# Side-chain changes in a minibinder against a BrnT family toxin

Target, a BrnT family toxin from Alphaproteobacteria: MDDRWTWDPIKAERNLAKHRVSFELAALVFQDPMQLTFDDPERSEMRFRTLGSVGGAVLVVAHTCPTETEPGRIISARRATPRERRMYHEKP

Starting binder, 67 residues: NNDEEIREEFKDALQDISEARNLSELIESFEHALDVIEEAAEEKKESLIYTLIFSFFKRLIALLKQQ

Predicted structure:
Amino acid sequence: MDDRWTWDPIKAERNLAKHRVSFELAALVFQDPMQLTFDDPERSEMRFRTLGSVGGAVLVVAHTCPTETEPGRIISARRATPRERRMYHEKP
Amino acid sequence: NNDEEIREEFKDALQDISEARNLSELIESFEHALDVIEEAAEEKKESLIYTLIFSFFKRLIALLKQQ
């Protein structure tokens, strides 16, 4: 298990109800060697979006960056849209 | 904060719609855009829905003309 990731259990419950993606499943995105990560510079905190494949589905995970002293936080997770799936499969 | 985040996510959702290559992608992108609107403040939802519907039908018409 990758213990570099943590999350708010209340947000995880809401995300599962809304998007049908558990944060446990979302964390597996970070094991995808083909993952793509983008900065989200228009937010007040350092946030990132990572696209990765889990079980044949491409997911989009919003998260912070883990450091040597603190785990990263998973903020939200959902299935990728068609445009995002093309970004993942067609990589620059 | 929240309003700025929703506005940016909605702009991305409109981009998804504008780039849909067929009806299946258009519907999927539309459903995603509705999810983004659901997060918005109640008083802003009507304006966002109007914009979404316009973008959806504009793209739908473009796709139908390609056939």
């Amino acid at each position: 298990m990758d213990d570099r990731w943590t999350w708010d259990p209340i947000k995880a419950e809401r995300n599962l109800a809304k998007h049908r993606v558990s944060f446990e499943l979302a964390a597996l995105v970070f094991q995808d060697p083909m993952q793509l990560t983008f900065d989200d510079p228009e937010r007040s905190e350092m946030r990132f979006r990572t696209l990765g494949s889990v079980g044949g589905a491409v997911l989009v995970v919003a998260h912070t960056c883990p450091t040597e002293t603190e785990p990263g936080r998973i903020i939200s997770a959902r299935r990728a849209t068609p445009r995002e799936r093309r970004m993942y499969h067609e990589k620059p | 904060n929240n309003d700025e985040e929703i506005r940016e996510e909605f702009k991305d959702a409109l981009q998804d719609i504008s780039e849909a290559r067929n009806l299946s992608e258009l519907i999927e992108s539309f459903e995603h855009a509705l999810d983004v609107i659901e997060e918005a403040a109640e008083e802003k939802k009507e304006s966002l829905i109007y914009t979404l519907i316009f973008s959806f039908f504009k793209r739908l018409i473009a796709l139908l003309k390609q056939q």

The target site was rich in basic residues. It comprised Lys18, His19, Pro82, Arg83, Arg85 and Arg86 in helices, Arg49 and Arg78 in strands, and Asp40, Glu42, Arg43, Arg47, Ala80 and Thr81 in loops. The binder faced it with its first two helices and the loop between them.

All structures and binding outcomes here were computed, not measured. Each candidate was made from the best design so far, called the baseline, and compared with it.

## Candidate 1: R21L

The predicted effect of R21L was negative. In the binder's loop, Arg21 had packed against target Arg86 despite their shared positive charge. Leucine removed that apparent repulsion, yet the complex could no longer be modelled reliably. Arginine's long, polar side chain may have suited this loop better than a branched hydrocarbon.

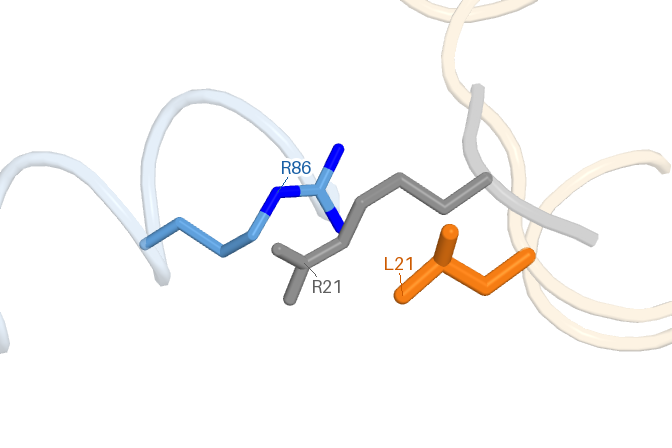
R21L beside target Arg86, with the old side chain gray, the new one orange and target residues blue. The close-ups each come from a single predicted structure, whose polar contacts are dashed; the discussion ignores those that don't recur across predictions.

## Candidate 2: E28D

With E28D, computed binding went down sharply. Glu28, on binder helix 2, had rested on target Pro82 and formed a salt bridge with Arg85. Aspartate kept the charge but was one methylene shorter, and no dependable binding arrangement emerged. The position probably needed glutamate's reach as well as its charge.

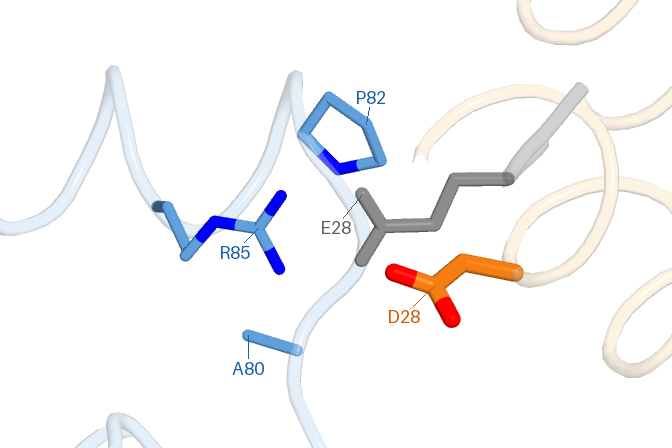
E28D with target Ala80, Pro82 and Arg85.

## Candidate 3: N2T/D35N

Computed binding went up with N2T/D35N. Binder position 2, near the N-terminus, had no consistent target contact as either residue. On helix 2, neutral Asn35 only grazed target Lys18, as Asp35 had. The contacts did not explain the gain, and neither change was tested alone. Both entered the baseline.

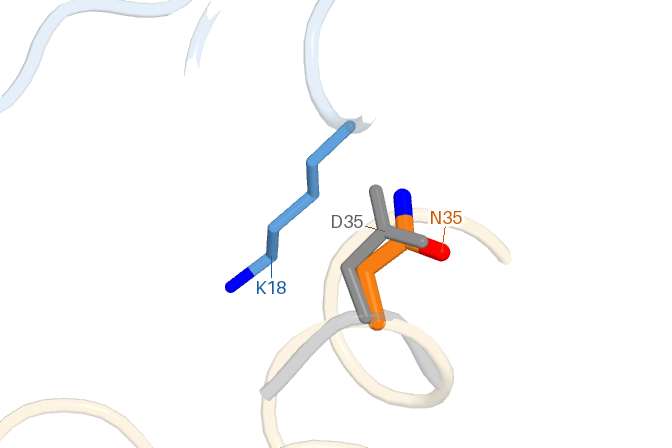
D35N next to target Lys18.

## Candidate 4: E39Q

E39Q had a strongly negative predicted effect. Glu39, on binder helix 2, had lain against target Lys18 and formed a salt bridge with it. Glutamine is nearly the same size but uncharged, and the binder's placement became uncertain. This suggested that the negative charge mattered more here than the shape.

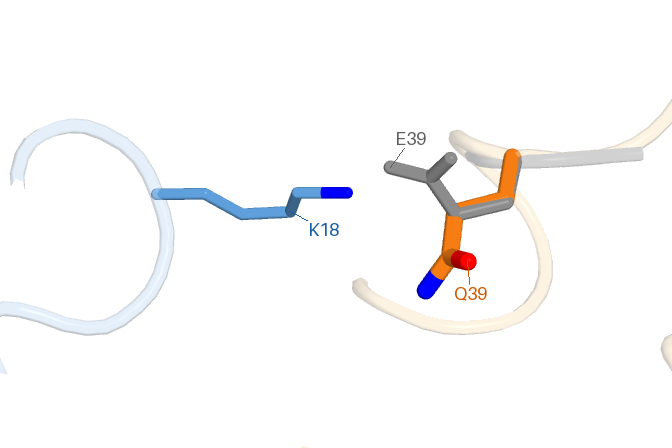
E39Q and target Lys18.

## Candidate 5: E8R

For E8R, the predicted effect was positive. Glu8, on binder helix 1, had been pressed against target Glu42, acid against acid. Arg8 instead formed a salt bridge with target Asp40, so the charge reversal plausibly suited this acidic patch in an otherwise basic site. Elsewhere, binder Asp12 gained a backbone hydrogen bond to target Arg83, and binder Asn35 settled against Lys18. The change was carried forward.

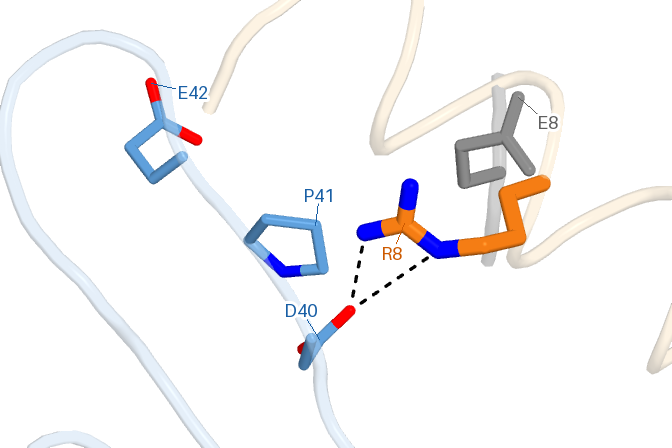
E8R with target Asp40, Pro41 and Glu42.

## Candidate 6: H32W

H32W sent computed binding far down. On binder helix 2, tryptophan packed against target Arg78 and Thr81, just as histidine had, but contacts around target Arg83 shifted. Binder Asp16 traded its salt bridge there for packing and a hydrogen bond to the Arg83 backbone, Glu19 traded packing for a salt bridge, and Asp12 lost its backbone hydrogen bond. The larger ring may have disturbed how the neighbouring helix sat.

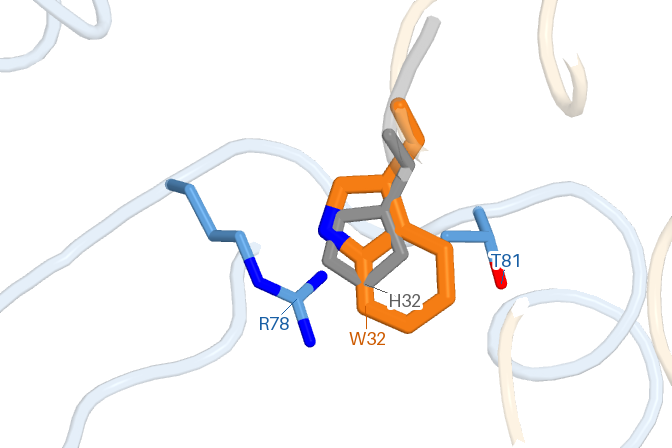
H32W against target Arg78 and Thr81.

## Candidate 7: Q15E/N35D

Under Q15E/N35D, computed binding went down. Glu15, on binder helix 1, kept glutamine's packing on target Arg83 and added a salt bridge, while the restored Asp35 merely brushed Lys18, where asparagine had packed. Binder Glu19 also paired with Arg83 and Arg8 hydrogen-bonded to the target Pro41 backbone, but Asp12 lost its bond to Arg83. Extra salt bridges did not ensure a gain, though neither change could be blamed separately.

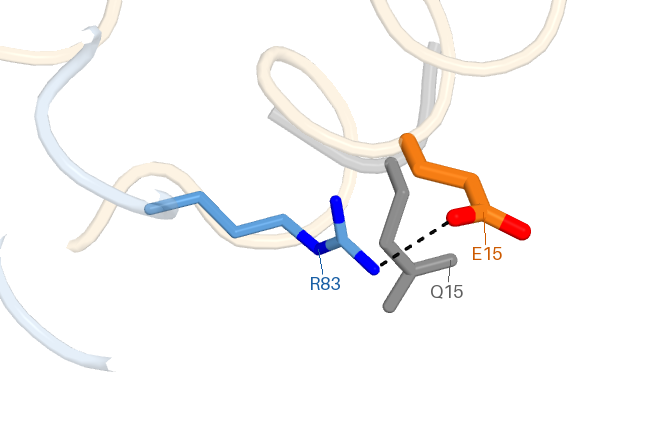
Q15E beside target Arg83.

## Candidate 8: E19Y/A20S

The pair E19Y/A20S had a negative predicted effect. At the end of binder helix 1, Tyr19 preserved glutamate's packing on target Arg83 and its backbone hydrogen bond to Arg86. In the loop, Ser20 lightly touched Arg86, where alanine had no regular contact. Binder Asp12 lost its backbone hydrogen bond to Arg83. Removing an acid between two target arginines may have contributed.

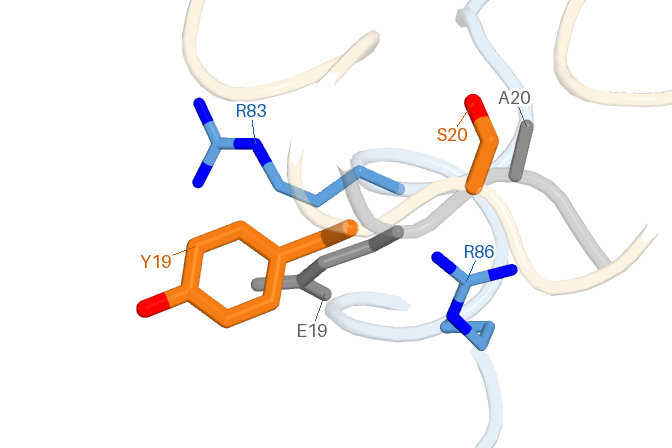
E19Y and A20S with target Arg83 and Arg86.

## Candidate 9: E25D/E28D

Computed binding dropped steeply with E25D/E28D. Both glutamates on binder helix 2 had packed on target Pro82, with Glu25 bridging to Arg86 and Glu28 to Arg85. Shortening both left the complex without a trustworthy model. E28D alone had already done that, so the cost of E25D remained unknown.

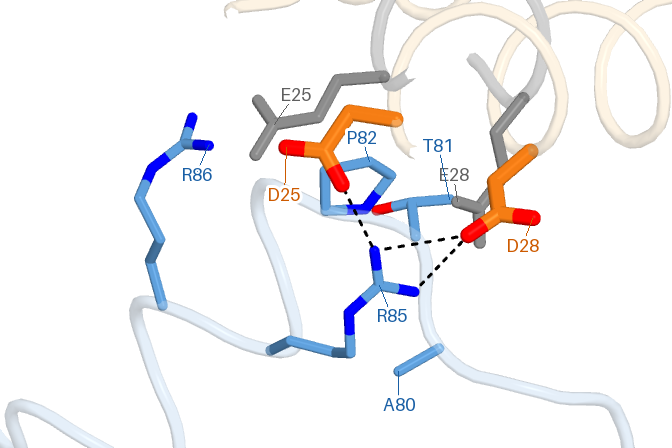
E25D and E28D with target Ala80, Thr81, Pro82, Arg85 and Arg86.

## Candidate 10: R21P/H32Q

R21P/H32Q had a large negative predicted effect. Binder Arg21 had lain on target Arg86, and His32 on Arg78 and Thr81. Proline restricts the loop backbone, and glutamine lacks histidine's flat ring. Either could have unsettled the interface, but the binder's position was too uncertain to show which contacts survived.

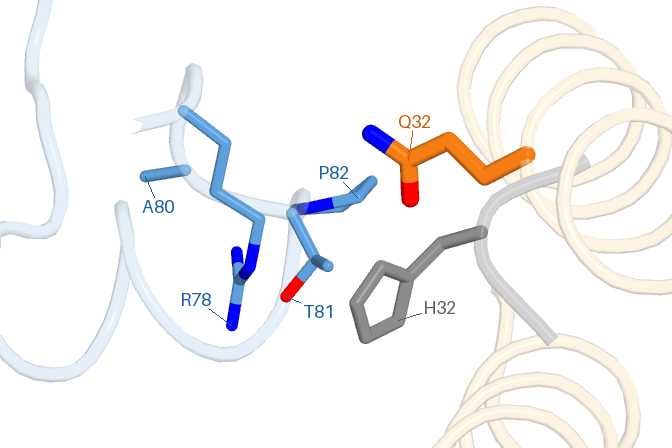
H32Q with target Arg78, Ala80, Thr81 and Pro82.

## Candidate 11: Q15L/E39D

With Q15L/E39D, computed binding went up, and both changes joined the baseline. Binder Leu15 packed on target Arg83 as glutamine had, perhaps offering a better surface for the arginine's hydrocarbon stem. Asp39 kept the salt bridge to target Lys18, consistent with charge mattering more than length there. Binder Asp12 lost its backbone hydrogen bond to Arg83, which therefore seemed dispensable. The gain could not be assigned to either change alone.

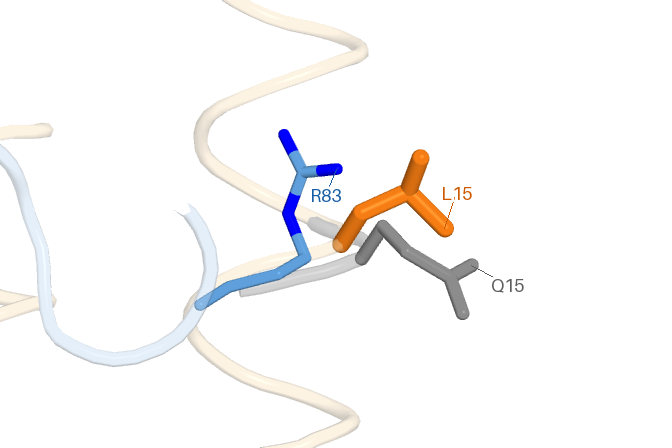
Q15L against target Arg83.

## Candidate 12: E4D/E28P

The predicted effect of E4D/E28P was negative. Binder position 4, early in helix 1, skimmed target Arg43 as either acid. Pro28 still packed on target Pro82 but gave up the Arg85 salt bridge, the likelier cause of the decline, and proline can also strain a helix. Meanwhile, binder Arg8 hydrogen-bonded to the target Pro41 backbone and no longer sat close to Arg49.

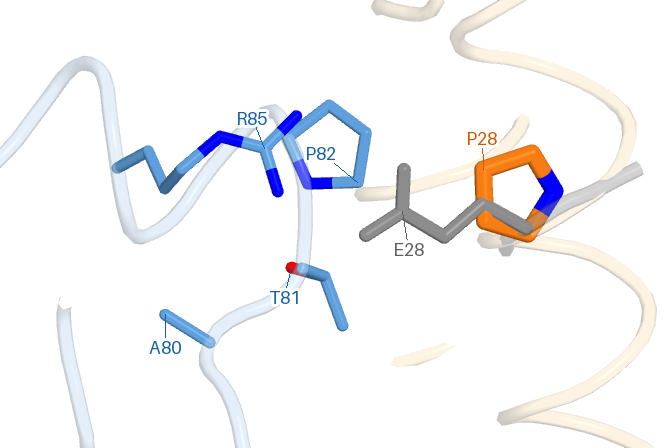
E28P with target Ala80, Thr81, Pro82 and Arg85.

## Candidate 13: D12E

D12E left computed binding about level, and the baseline stood. On binder helix 1, Glu12 retained aspartate's salt bridge to target Arg49 but came near the like charge of target Glu84. Binder Glu4 replaced Glu5 as the acid close to target Glu42. The Arg49 pairing appeared to accept either side-chain length.

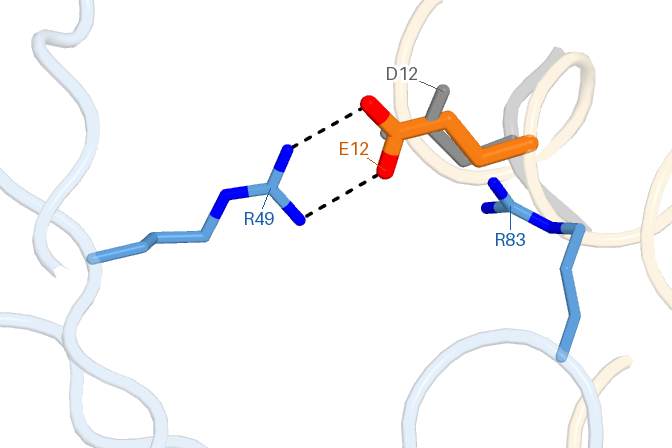
D12E with target Arg49 and Arg83.

## Candidate 14: K44Y/I53L

Computed binding went down with K44Y/I53L. Both positions lay on binder helix 3 and made no lasting target contact before or after. Even so, binder Glu5 lost its salt bridge to target Arg47 and Asn35 its backbone hydrogen bond to Lys18, while Asp12 gained a salt bridge to Arg83. The effect was presumably indirect, perhaps through the packing of the binder's helices.

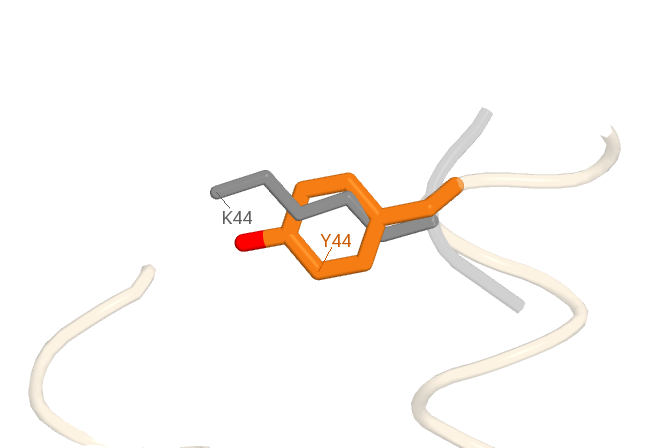
K44Y, with the old binder laid onto the new pose and no target residue close enough to be drawn.

## Candidate 15: E4N/D12E

The predicted effect of E4N/D12E was roughly neutral, so neither change was kept. Binder Asn4 gave up glutamate's slight contact with target Arg43. Glu12 again paired with target Arg49 and approached Glu84. Since D12E alone had also been neutral, the acid at position 4 appeared to contribute little.

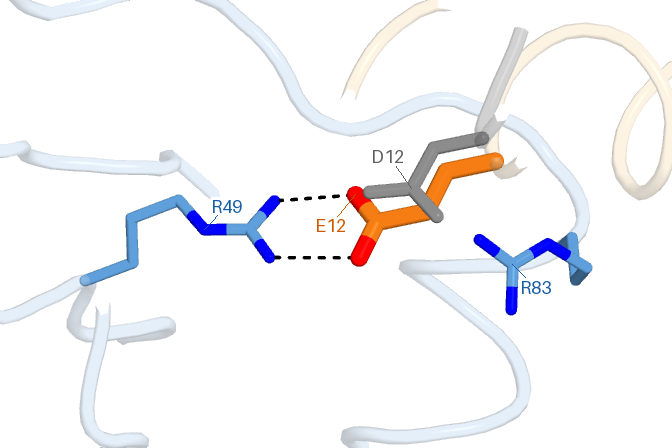
D12E in this candidate, beside target Arg49 and Arg83.

## Candidate 16: E25S/E38N

E25S/E38N brought computed binding down by a wide margin, and the complex could not be placed with confidence. On binder helix 2, Glu25 had packed on target Pro82 and bridged to Arg86, whereas Glu38 had only grazed Lys18. Serine has neither glutamate's reach nor its charge, making E25S the likelier cause, although it was not isolated.

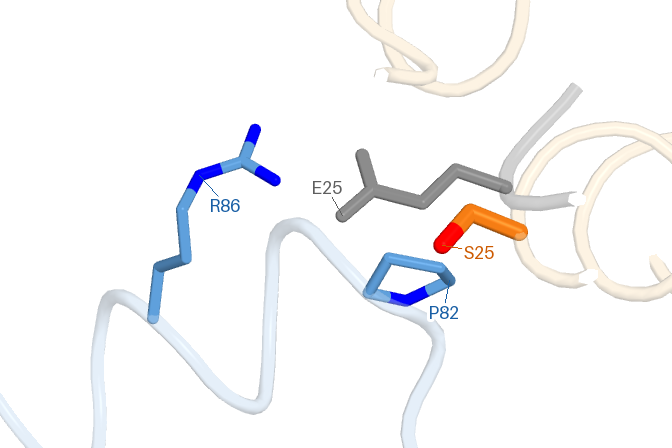
E25S with target Pro82 and Arg86.

## Candidate 17: E4M/D12N

For E4M/D12N, the predicted effect was negative. Binder Met4 had no persistent target contact. Asn12 lost the salt bridge to target Arg49 and made a backbone hydrogen bond to Arg83. Because position 4 had already tolerated losing its charge, the missing acid at position 12 was the more plausible explanation.

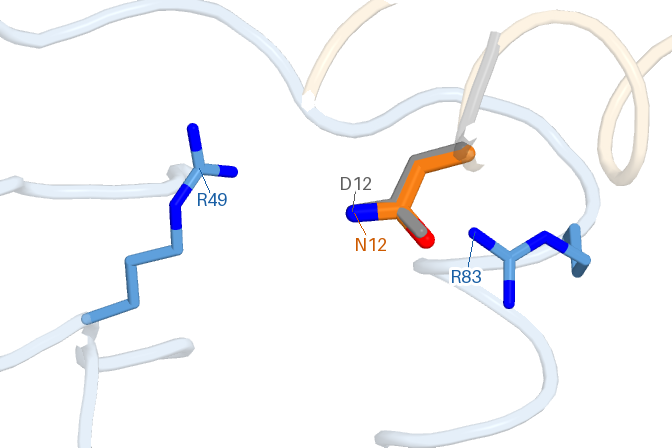
D12N with target Arg49 and Arg83.

## Candidate 18: R21N/E25S

With R21N/E25S, computed binding went down heavily. Both original binder residues had engaged target Arg86, Arg21 by packing and Glu25 by a salt bridge, and Glu25 had also covered Pro82. The shorter, neutral replacements yielded no reliable complex. Losing both partners of Arg86 was a plausible cause, but their shares could not be separated.

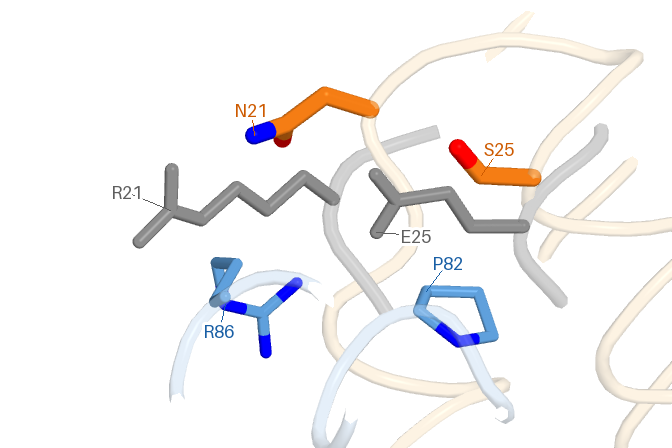
R21N and E25S with target Pro82 and Arg86.

## Candidate 19: E28V/N35W

The predicted effect of E28V/N35W was strongly negative. Binder Val28 kept the packing on target Pro82 but could not pair with Arg85. Trp35 spread over target Lys18 and His19, without the backbone hydrogen bond that Asn35 had made to Lys18. Either change may have hurt, but as with proline, touching Pro82 did not appear to be enough at position 28.

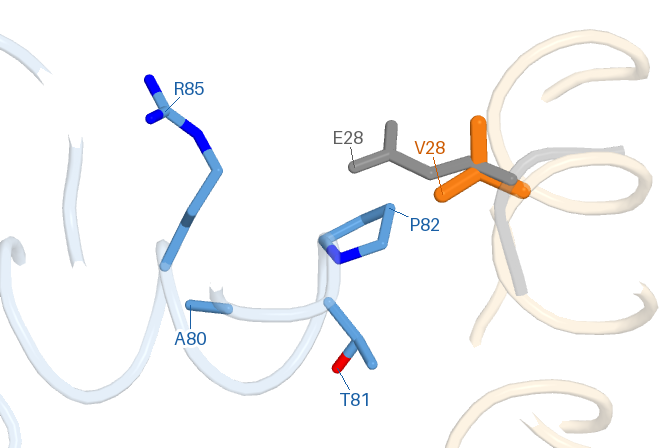
E28V with target Ala80, Thr81, Pro82 and Arg85.

## The final design

The best design was candidate 11, which carried N2T/E8R/Q15L/D35N/E39D. Its computed binding was far above that of the starting binder, and its interface was modelled with confidence.

Final binder: NTDEEIRREFKDALLDISEARNLSELIESFEHALNVIEDAAEEKKESLIYTLIFSFFKRLIALLKQQ

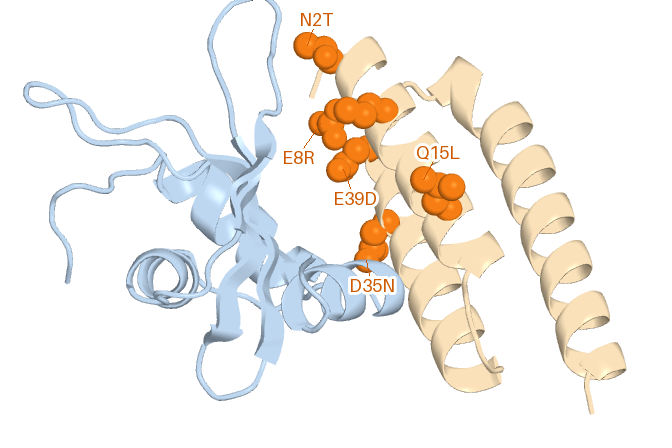
The whole final complex, with the target pale blue, the binder pale orange and side chains that differ from the start as orange spheres.

## What this target wants from a binder

The predictions favored acids placed against the target's basic residues. Binder position 28 needed glutamate to pack on target Pro82 and reach Arg85. Glu25, facing Pro82 and Arg86, also looked worth keeping, though it was only changed in pairs. Either acid served at position 12, opposite Arg49, and at position 39, opposite Lys18. The exception was the target's Asp40 and Glu42 patch, which favored arginine at binder position 8.

Packing mattered too. The predictions favored His32 against target Arg78 and Thr81, and Arg21 against Arg86 despite the like charge. Leu15 on Arg83 and Asn35 on Lys18 each arrived in a beneficial pair of changes. Binder Asp16 and Glu19 held the stretch from target Thr81 to Arg86, and Glu5 paired with Arg47, although positions 5 and 16 were never varied.

The predictions argued against shortening or neutralizing Glu25 and Glu28, removing the charge at positions 12 or 39, replacing Arg21, and putting a bulky ring at position 32. They also gave no reason to assume that an extra salt bridge would help, or that changes away from the interface would be harmless.